How can a small protein grip a site made largely of loops, where aromatic and aliphatic side chains lie among charged groups and exposed backbone? It has to cover the nonpolar surfaces without leaving polar groups stripped of water and short of partners. The target posing this problem is a bacterial Peptidase M15A C-terminal domain-containing protein, possibly just one domain of it.

Target sequence: MKNFQLHELVDKVTFEAEGEAAWKHLDGNALLALDDLSDFFSLLKGIHVPVICNNWHSGGQFQFRGYRPPFYPAHLSPLGSAHRTGKAFDLDVRGYNAEDARRLIIANQDSTLLSKIMRMEADVGWLHIDVMETGRPRIYLFRA

Starting minibinder, 73 residues: MEEERIERNKRRVREFVERYGIPVSPEELEAFFASLDLIGMLPNEKPLRDDNIYYHLSHFLRHRGRGRLKRRF

Modelled complex:
Amino acid sequence: MKNFQLHELVDKVTFEAEGEAAWKHLDGNALLALDDLSDFFSLLKGIHVPVICNNWHSGGQFQFRGYRPPFYPAHLSPLGSAHRTGKAFDLDVRGYNAEDARRLIIANQDSTLLSKIMRMEADVGWLHIDVMETGRPRIYLFRA
Amino acid sequence: MEEERIERNKRRVREFVERYGIPVSPEELEAFFASLDLIGMLPNEKPLRDDNIYYHLSHFLRHRGRGRLKRRF
């Protein structure tokens, strides 16, 4: 990973129990999609744009925006969630609200930097991306 | 100390719900608190921030078929 550390992508409990072994929970294509997305926004703006998943390591309160371990309750995340297999990330992109970030991604979806993203979640206050198979060549906006 | 943090953070959630007029029953709120406790959020040393409450409550209500919360903060 060029743009992200492991502690940004897994919860504190998983990280403290497993250390670097916790990389095994994260899908390889999802990791490439996330790195490329970070590069996309920085290239678009012409300066570094922070893309934030978890922030517990730096004093924040987000732990479960990447991998969701089995103890994460079903009331907060269905058992079939892409997060539970390390295929999804919920993100804040500095300087862009979620709606604008989604619109920019859709408008540029032919970019090779965005080619691995399969789905985004519509109408939420965060930027959800995932690599769940859809059978489509383009990004699918879904509503949970 | 942990009990004080838990009560503070429950209060933060109740204040968030009240401030934004979110229609949750007392029963639903207790289930939400149980979910937050399972992920270690209720005893959090720092007061729960509105963006964290928004994120988790949005997931909780969506999973129960209650629609999506608009982010108003």
């Amino acid at each position: 990973m060029k743009n992200f550390q492991l502690h940004e992508l897994v919860d504190k409990v998983t990280f403290e129990a497993e250390g670097e072994a916790a990389w095994k929970h994260l899908d390889g294509n999802a990791l490439l999609a996330l790195d490329d997305l970070s590069d996309f926004f920085s290239l678009l703006k012409g300066i570094h744009v922070p893309v934030i998943c978890n922030n517990w390591h730096s004093g924040g309160q987000f732990q479960f925006r990447g991998y969701r371990p089995p103890f994460y309750p079903a009331h907060l995340s269905p058992l079939g969630s892409a997060h539970r297999t390390g295929k999804a990330f919920d993100l804040d992109v500095r300087g862009y609200n979620a709606e604008d970030a989604r619109r920019l991604i859709i408008a540029n979806q032919d970019s090779t930097l965005l080619s691995k993203i399969m789905r985004m979640e519509a109408d939420v206050g965060w930027l959800h991306i995932d690599v769940m198979e859809t059978g489509r060549p383009r990004i699918y906006l879904f509503r949970a | 100390m942990e009990e004080e943090r838990i009560e503070r953070n429950k209060r933060r959630v109740r204040e968030f719900v009240e401030r934004y007029g979110i229609p949750v029953s007392p029963e639903e709120l207790e289930a939400f608190f149980a979910s937050l406790d399972l992920i270690g959020m209720l005893p959090n040393e720092k007061p729960l921030r509105d963006d964290n409450i928004y994120y988790h409550l949005s997931h909780f209500l969506r999973h129960r078929g209650r629609g999506r919360l608009k982010r108003r903060f």

Every structure and binding outcome here comes from computational prediction, and none from measurement. Each round alters the parent sequence, the best design so far, and its substitutions are carried forward only if they improve on it.

## Round 1

What do Leu48→Ser/Arg49→Asn/Arg62→Trp do to the starting binder?

Result: Computed binding goes down sharply. The two loop substitutions leave the contacts with target Gln61 much as they were. In helix 3, Trp62 lies against target Pro78 and Ala144 but cannot reproduce arginine's salt bridge to target Glu121. That loss may contribute, although binder Arg68 takes up the pairing with Glu121.

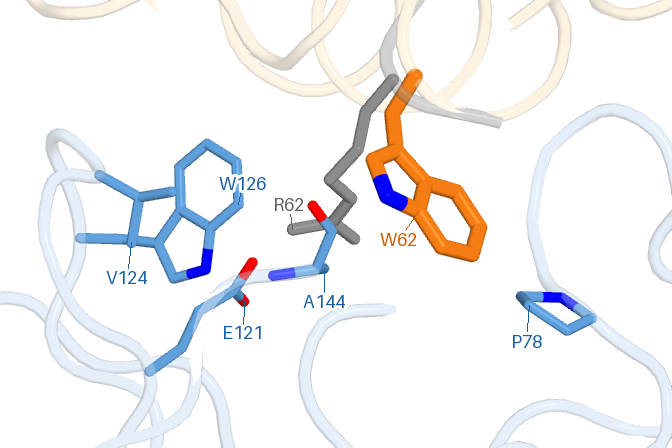
Arg62→Trp, with the old side chain gray, the new one orange, and target residues including Pro78, Glu121 and Ala144 blue. In every panel, a dashed line is a polar contact in that particular model; a bond that most other predictions lack is treated as absent in the text.

## Round 2

How does the binder fare with Leu38→Phe/Arg49→Gln?

Result: It is a poorer predicted binder. Phe38 in helix 2 reaches target Phe71 as well as Pro73, and Gln49 keeps the backbone hydrogen bond to target Gln61. These contacts do not explain the decline.

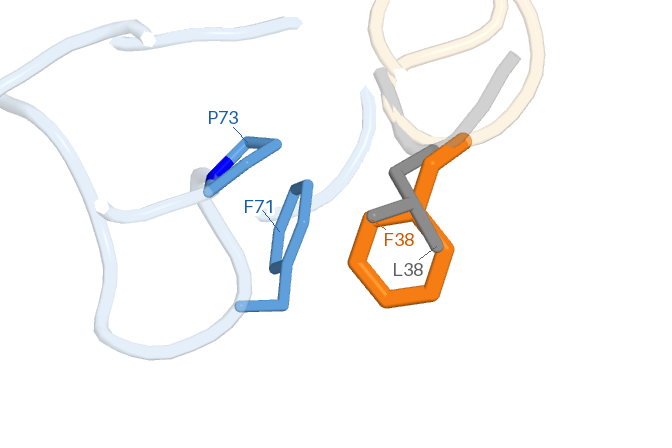
Leu38→Phe beside target Phe71 and Pro73.

## Round 3

What follows from the loop substitutions Leu48→Lys/Arg49→Lys/Arg68→Glu?

Result: They are predicted to be strongly deleterious. In the parent, positions 48 and 49 sit by target Gln61, and binder Arg68 lies near the like charge of target Arg143. Glutamate might relieve that repulsion but would also neighbor the acidic target Asp123. The variant cannot be placed reliably, so the cause stays open.

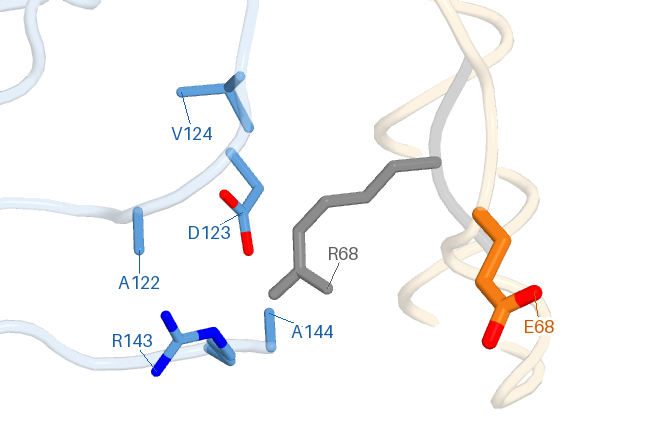
Binder Arg68→Glu with target Asp123, Val124 and Arg143.

## Round 4

What is the effect of Asn44→Leu/Arg68→His, both in binder loops?

Result: The pair is predicted to boost binding and enters the parent sequence. Leu44 rests against target Gln61, which asparagine only grazed. His68 contacts target Val124 in place of Asp123 and Arg143, and binder Met41 gains target Gln63 and Phe64. Closer packing and relief of the repulsion with Arg143 are both plausible reasons, and their shares cannot be separated.

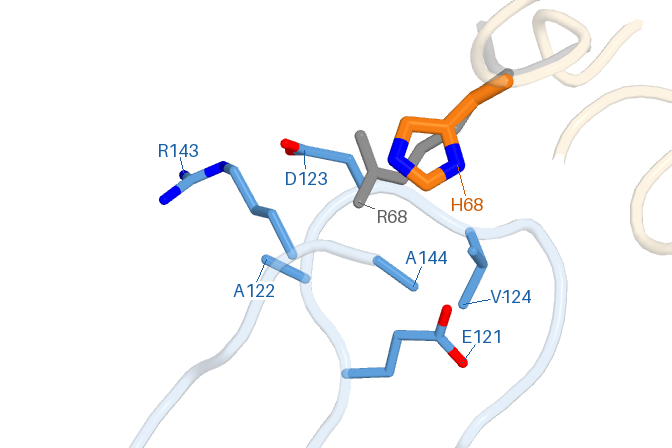
Binder Arg68→His among target Asp123, Val124 and Arg143.

## Round 5

How does the complex respond to Phe32→Tyr/Asp51→Leu?

Result: These are predicted to destabilize it greatly, and no dependable binding geometry emerges. In the parent, Phe32 of helix 2 touches target Leu76, while Asp51 of helix 3 touches target Phe62. Either the added hydroxyl or the lost carboxylate could be responsible.

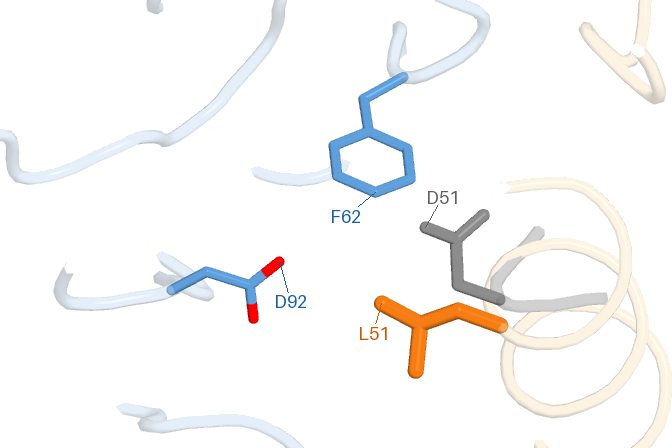
Asp51→Leu, overlaid on the parent's pose, near target Phe62 and Asp92.

## Round 6

What happens when helix 3 carries Asp51→Glu/Tyr55→Leu/His63→Gln?

Result: Computed binding falls steeply, leaving the binder's placement uncertain. The parent's Tyr55 lies against target Arg65 and Trp126 and hydrogen bonds to target Arg68 and Asp90. Leucine has neither ring nor hydroxyl, making it a likely culprit, although the substitutions beside target Phe62 and His75 may also count.

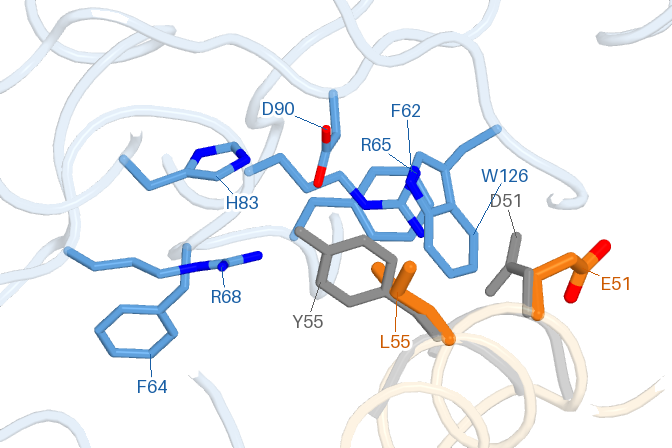
Tyr55→Leu/Asp51→Glu, overlaid on the parent's pose, with target Phe62, Arg65, Arg68, Asp90 and Trp126.

## Round 7

Where do Ser35→Thr/Arg49→Lys leave the design?

Result: They are predicted to diminish binding. Thr35 in helix 2 adds target Pro73 to its Leu76 contact, and Lys49 holds target Gln61 as before. Elsewhere, binder Phe32 leaves Leu76, and binder Asn52 and His56 lose their hydrogen bonds to target Gln61 and Tyr72. Even conservative substitutions may therefore disturb other contacts.

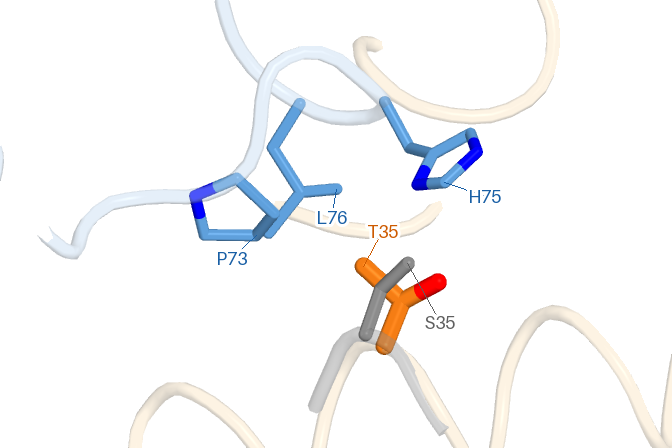
Ser35→Thr next to target Pro73, His75 and Leu76.

## Round 8

What comes of Leu48→Met/Tyr54→Glu/Arg71→Asn?

Result: The variant is a much poorer predicted binder. In the parent, Tyr54 of helix 3 hydrogen bonds to the backbone of target Gly125 and lies against Trp126, while binder Arg71 also touches Gly125. None of the new residues keeps a lasting contact. The binder shifts and its Met41 leaves target Gln63 and Phe64, suggesting that the disruption spreads across the site.

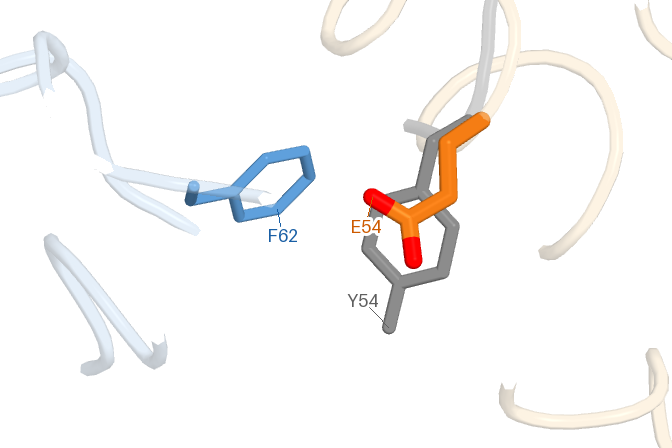
Tyr54→Glu with target Phe62, the parent binder overlaid on the new pose.

## Round 9

How do Tyr54→Phe/His63→Gln/Arg71→Lys compare with the parent?

Result: Computed binding is far lower. Phe54 keeps the ring contacts but lacks the hydroxyl to bond with target Gly125, and Lys71 lets go of that glycine. Gln63 extends from target His75 to Leu76, Ser77 and Pro78 and bonds to the backbone of target Ala74. Those gains may be outweighed, since binder Asn52 and His56 also lose their hydrogen bonds.

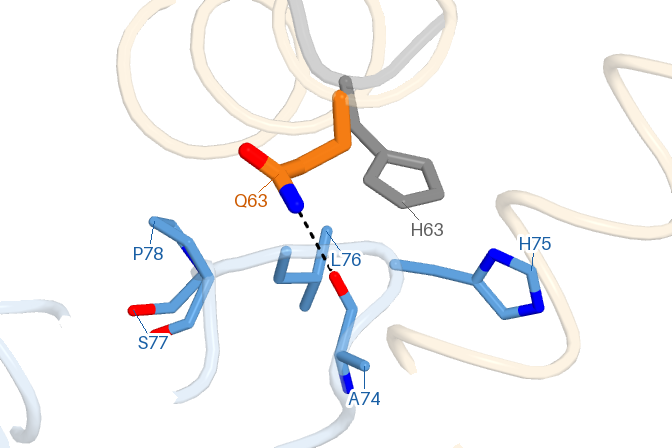
His63→Gln along the target stretch from Ala74 to Pro78.

## Round 10

What do the loop substitutions Arg49→His/His68→Phe bring?

Result: They are predicted to be deleterious. His49 keeps the backbone hydrogen bond to target Gln61 but no longer nestles against it, while Phe68 touches target Val124 as histidine does. Losing arginine's long, charged side chain is one possible cause.

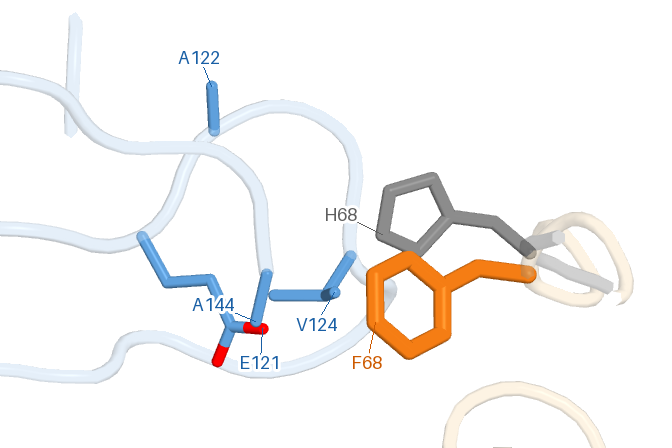
His68→Phe near target Glu121, Val124 and Ala144.

## Round 11

What is the outcome of His59→Trp/Arg62→Leu/Arg71→Tyr?

Result: Predicted binding drops heavily, with no trustworthy arrangement of the complex. The parent's His59, in helix 3, fits against target Leu76 and Trp126, where tryptophan may be too bulky. Leu62 cannot form the salt bridge to target Glu121, and Tyr71 removes another positive charge, beside target Gly125. Any of these could contribute.

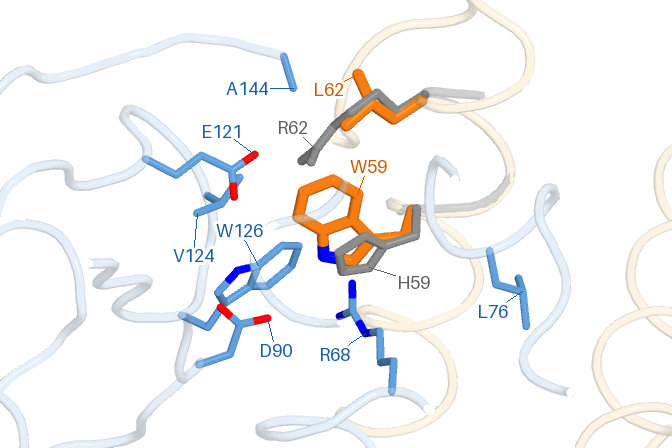
His59→Trp/Arg62→Leu, overlaid on the parent's pose, with target Leu76, Glu121 and Trp126.

## Round 12

How does the design change with Glu18→Arg/Leu38→Ile/His56→Leu?

Result: Computed binding goes up, and all three join the parent sequence. The β-branched Ile38 stays on target Pro73, which binder Ser35 now touches too. In helix 3, Leu56 trades a hydrogen bond to target Tyr72 for glancing contact with Tyr72 and Leu76. Position 18 in helix 1 has no persistent target contact with either charge. These modest shifts do not reveal the source of the gain.

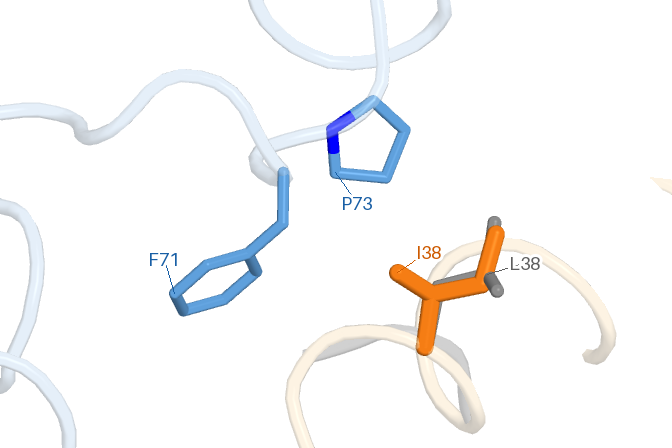
Leu38→Ile beside target Phe71 and Pro73.

## Round 13

What do Asn52→Leu/Arg71→Asn do to the complex?

Result: They are predicted to destabilize it severely, and the variant finds no reliable position. In the parent, Asn52 of helix 3 hydrogen bonds to target Gln61, and Arg71 to the backbone of target Gly125. Leucine's side chain cannot make the first bond, and asparagine may be too short for the second.

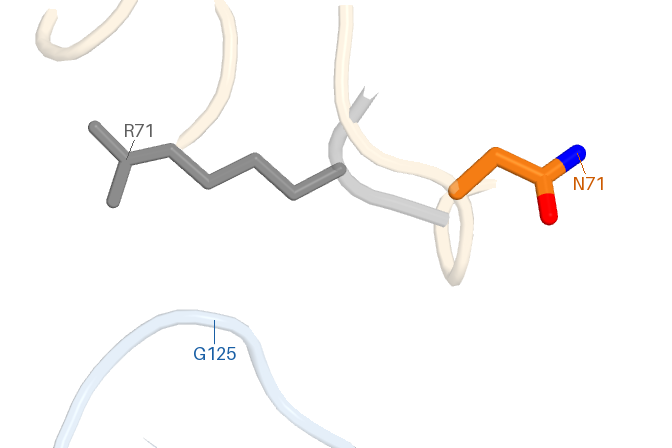
Arg71→Asn, overlaid on the parent's pose, near target Gly125.

## Round 14

How do Ile39→Gly/Ser58→Arg play out?

Result: This is a far poorer predicted binder. Ile39 in helix 2 spans target Phe64, Tyr72 and Pro73, whereas glycine only brushes Pro73. Arg58 in helix 3 keeps serine's contact with target Trp126 and adds a hydrogen bond to the backbone of target Asp123, but binder His68 and Arg71 lose contacts. Uncovering the nonpolar patch probably costs more than the new bond repays.

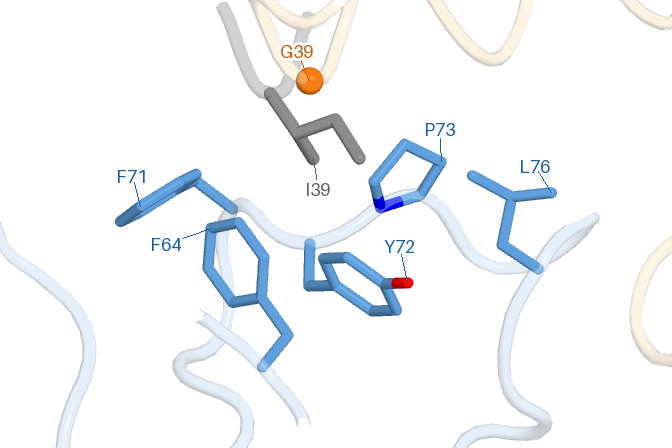
Ile39→Gly facing target Phe64, Tyr72 and Pro73.

## Round 15

What happens with Ser35→Pro/Tyr54→Val?

Result: The pair is predicted to be about neutral, so the parent stays. Pro35 adds target His75 to Pro73 and Leu76, and binder Leu36 and Ile39 replace Phe32 on Leu76. Val54 only skims target Trp126, and both it and binder Arg71 lack the parent's hydrogen bonds to target Gly125. Gains along helix 2 may offset these losses, or Tyr54 may matter less than its contacts suggest.

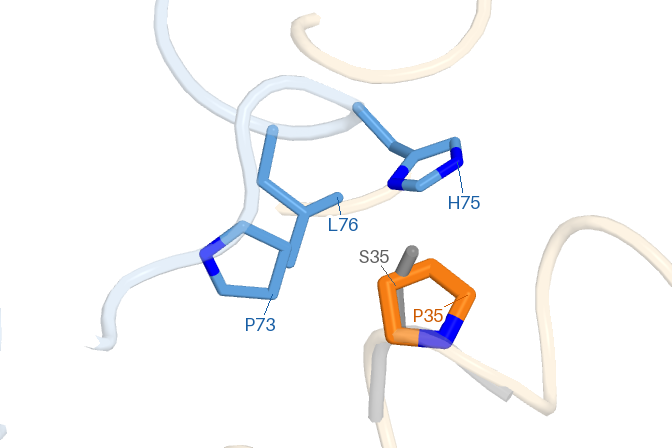
Ser35→Pro next to target Pro73, His75 and Leu76.

## Round 16

What is the effect of Leu44→Met/Tyr54→Pro/His59→Gln?

Result: They are predicted to diminish binding greatly. Met44 still meets target Gln61, but Pro54 disengages from the target, and Gln59 exchanges contact with target Leu76 and Trp126 for a hydrogen bond to target Arg68. Trp126 thus loses two partners, a plausible cost. Proline, which lacks a backbone NH, may also distort helix 3.

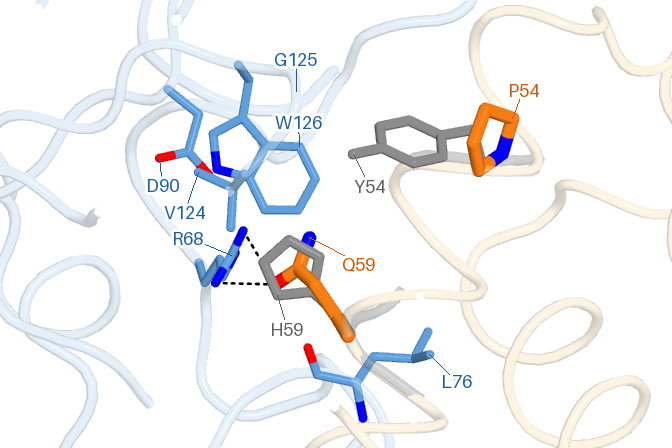
His59→Gln/Tyr54→Pro with target Arg68, Leu76, Gly125 and Trp126.

## Round 17

How does the binder respond to Leu44→Glu/Asp51→Asn/Phe60→Pro?

Result: Computed binding goes far down, and no credible pose remains. Pro60 removes a ring that covers target His75 and Leu76 and may kink helix 3. The charge added beside target Gln61 and the one removed beside target Phe62 could also play a part.

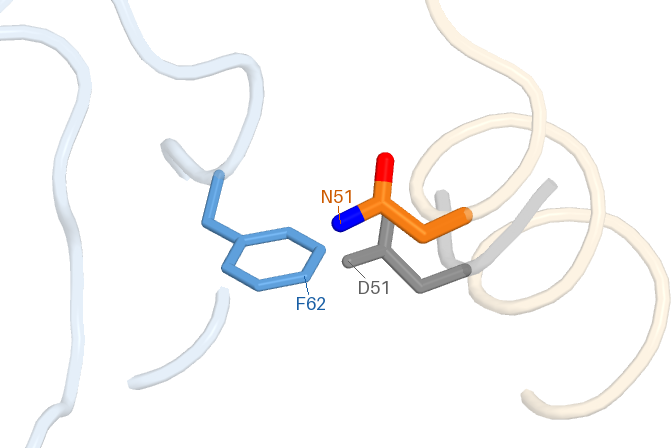
Asp51→Asn beside target Phe62.

## Round 18

What follows from Lys46→Arg/Leu56→Ile?

Result: Predicted binding is essentially unchanged, and the parent is kept. Loop position 46 remains positive and only grazes target Gln61. Ile56 sits more firmly on target Leu76, as does binder Ile39, while binder Phe32 leaves it and binder Ser35 leaves target Pro73. The packing appears merely redistributed.

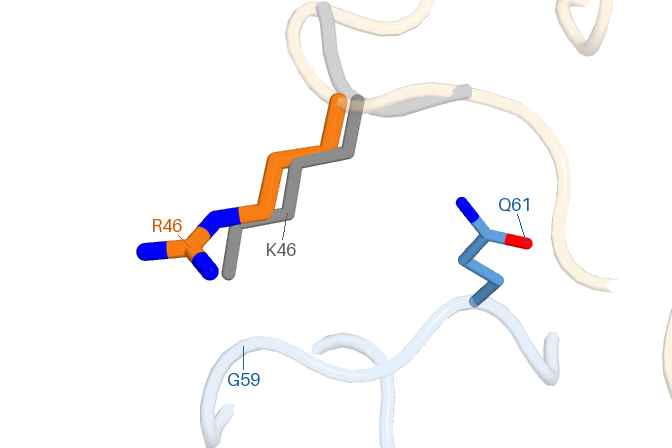
Lys46→Arg near target Gly59 and Gln61.

## Which design comes out best?

The best design combines Asn44→Leu/Arg68→His from round 4 with Glu18→Arg/Leu38→Ile/His56→Leu from round 12. It is a far better predicted binder than the start, and its interface is modelled with confidence.

Final sequence: MEEERIERNKRRVREFVRRYGIPVSPEELEAFFASLDIIGMLPLEKPLRDDNIYYLLSHFLRHRGRGHLKRRF

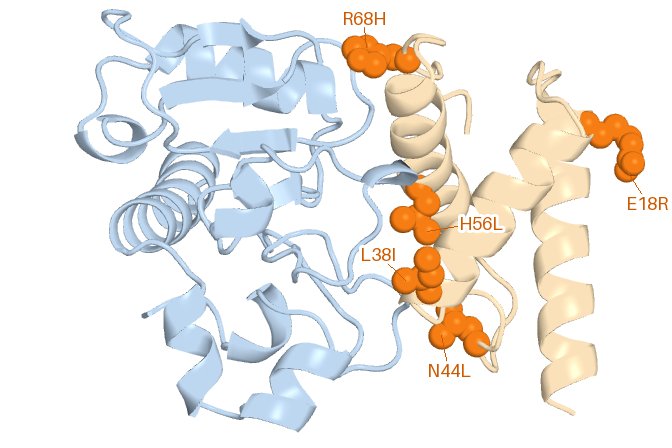
The final complex, with the target pale blue, the binder pale orange, and side chains that differ from the start as orange spheres.

## What does this target want from a binder?

Substitutions always come in groups here, so preferences at single positions are inferences. The predictions favor nonpolar cover for target Phe64, Tyr72, Pro73, His75 and Leu76, supplied by binder Ile38, Ile39, Met41 and Phe60, with leucine or isoleucine at 56. Along helix 3 they favor residues that combine packing with polar character: Tyr55 bonding to target Arg68 and Asp90, His59 against target Leu76 and Trp126, and Arg62 paired with target Glu121.

Around target Gln61 and Phe62, the favored binder residues are Leu44, Arg49, Asp51 and Asn52, with backbone hydrogen bonds from positions 47 and 49. Near the binder's C-terminus, they are His68 against target Val124 and Arg71 by target Gly125.

The predictions disfavor combinations that replace binder Arg49, Asp51, Arg62 or Arg71, strip the side chain from Ile39, remove the hydrogen-bonding groups of Asn52 or Tyr55, or put proline in helix 3. Tyr54 is less clear-cut, since valine is tolerated alongside Pro35. An added contact is a poor guide on its own, as several variants gain one and still have lower computed binding.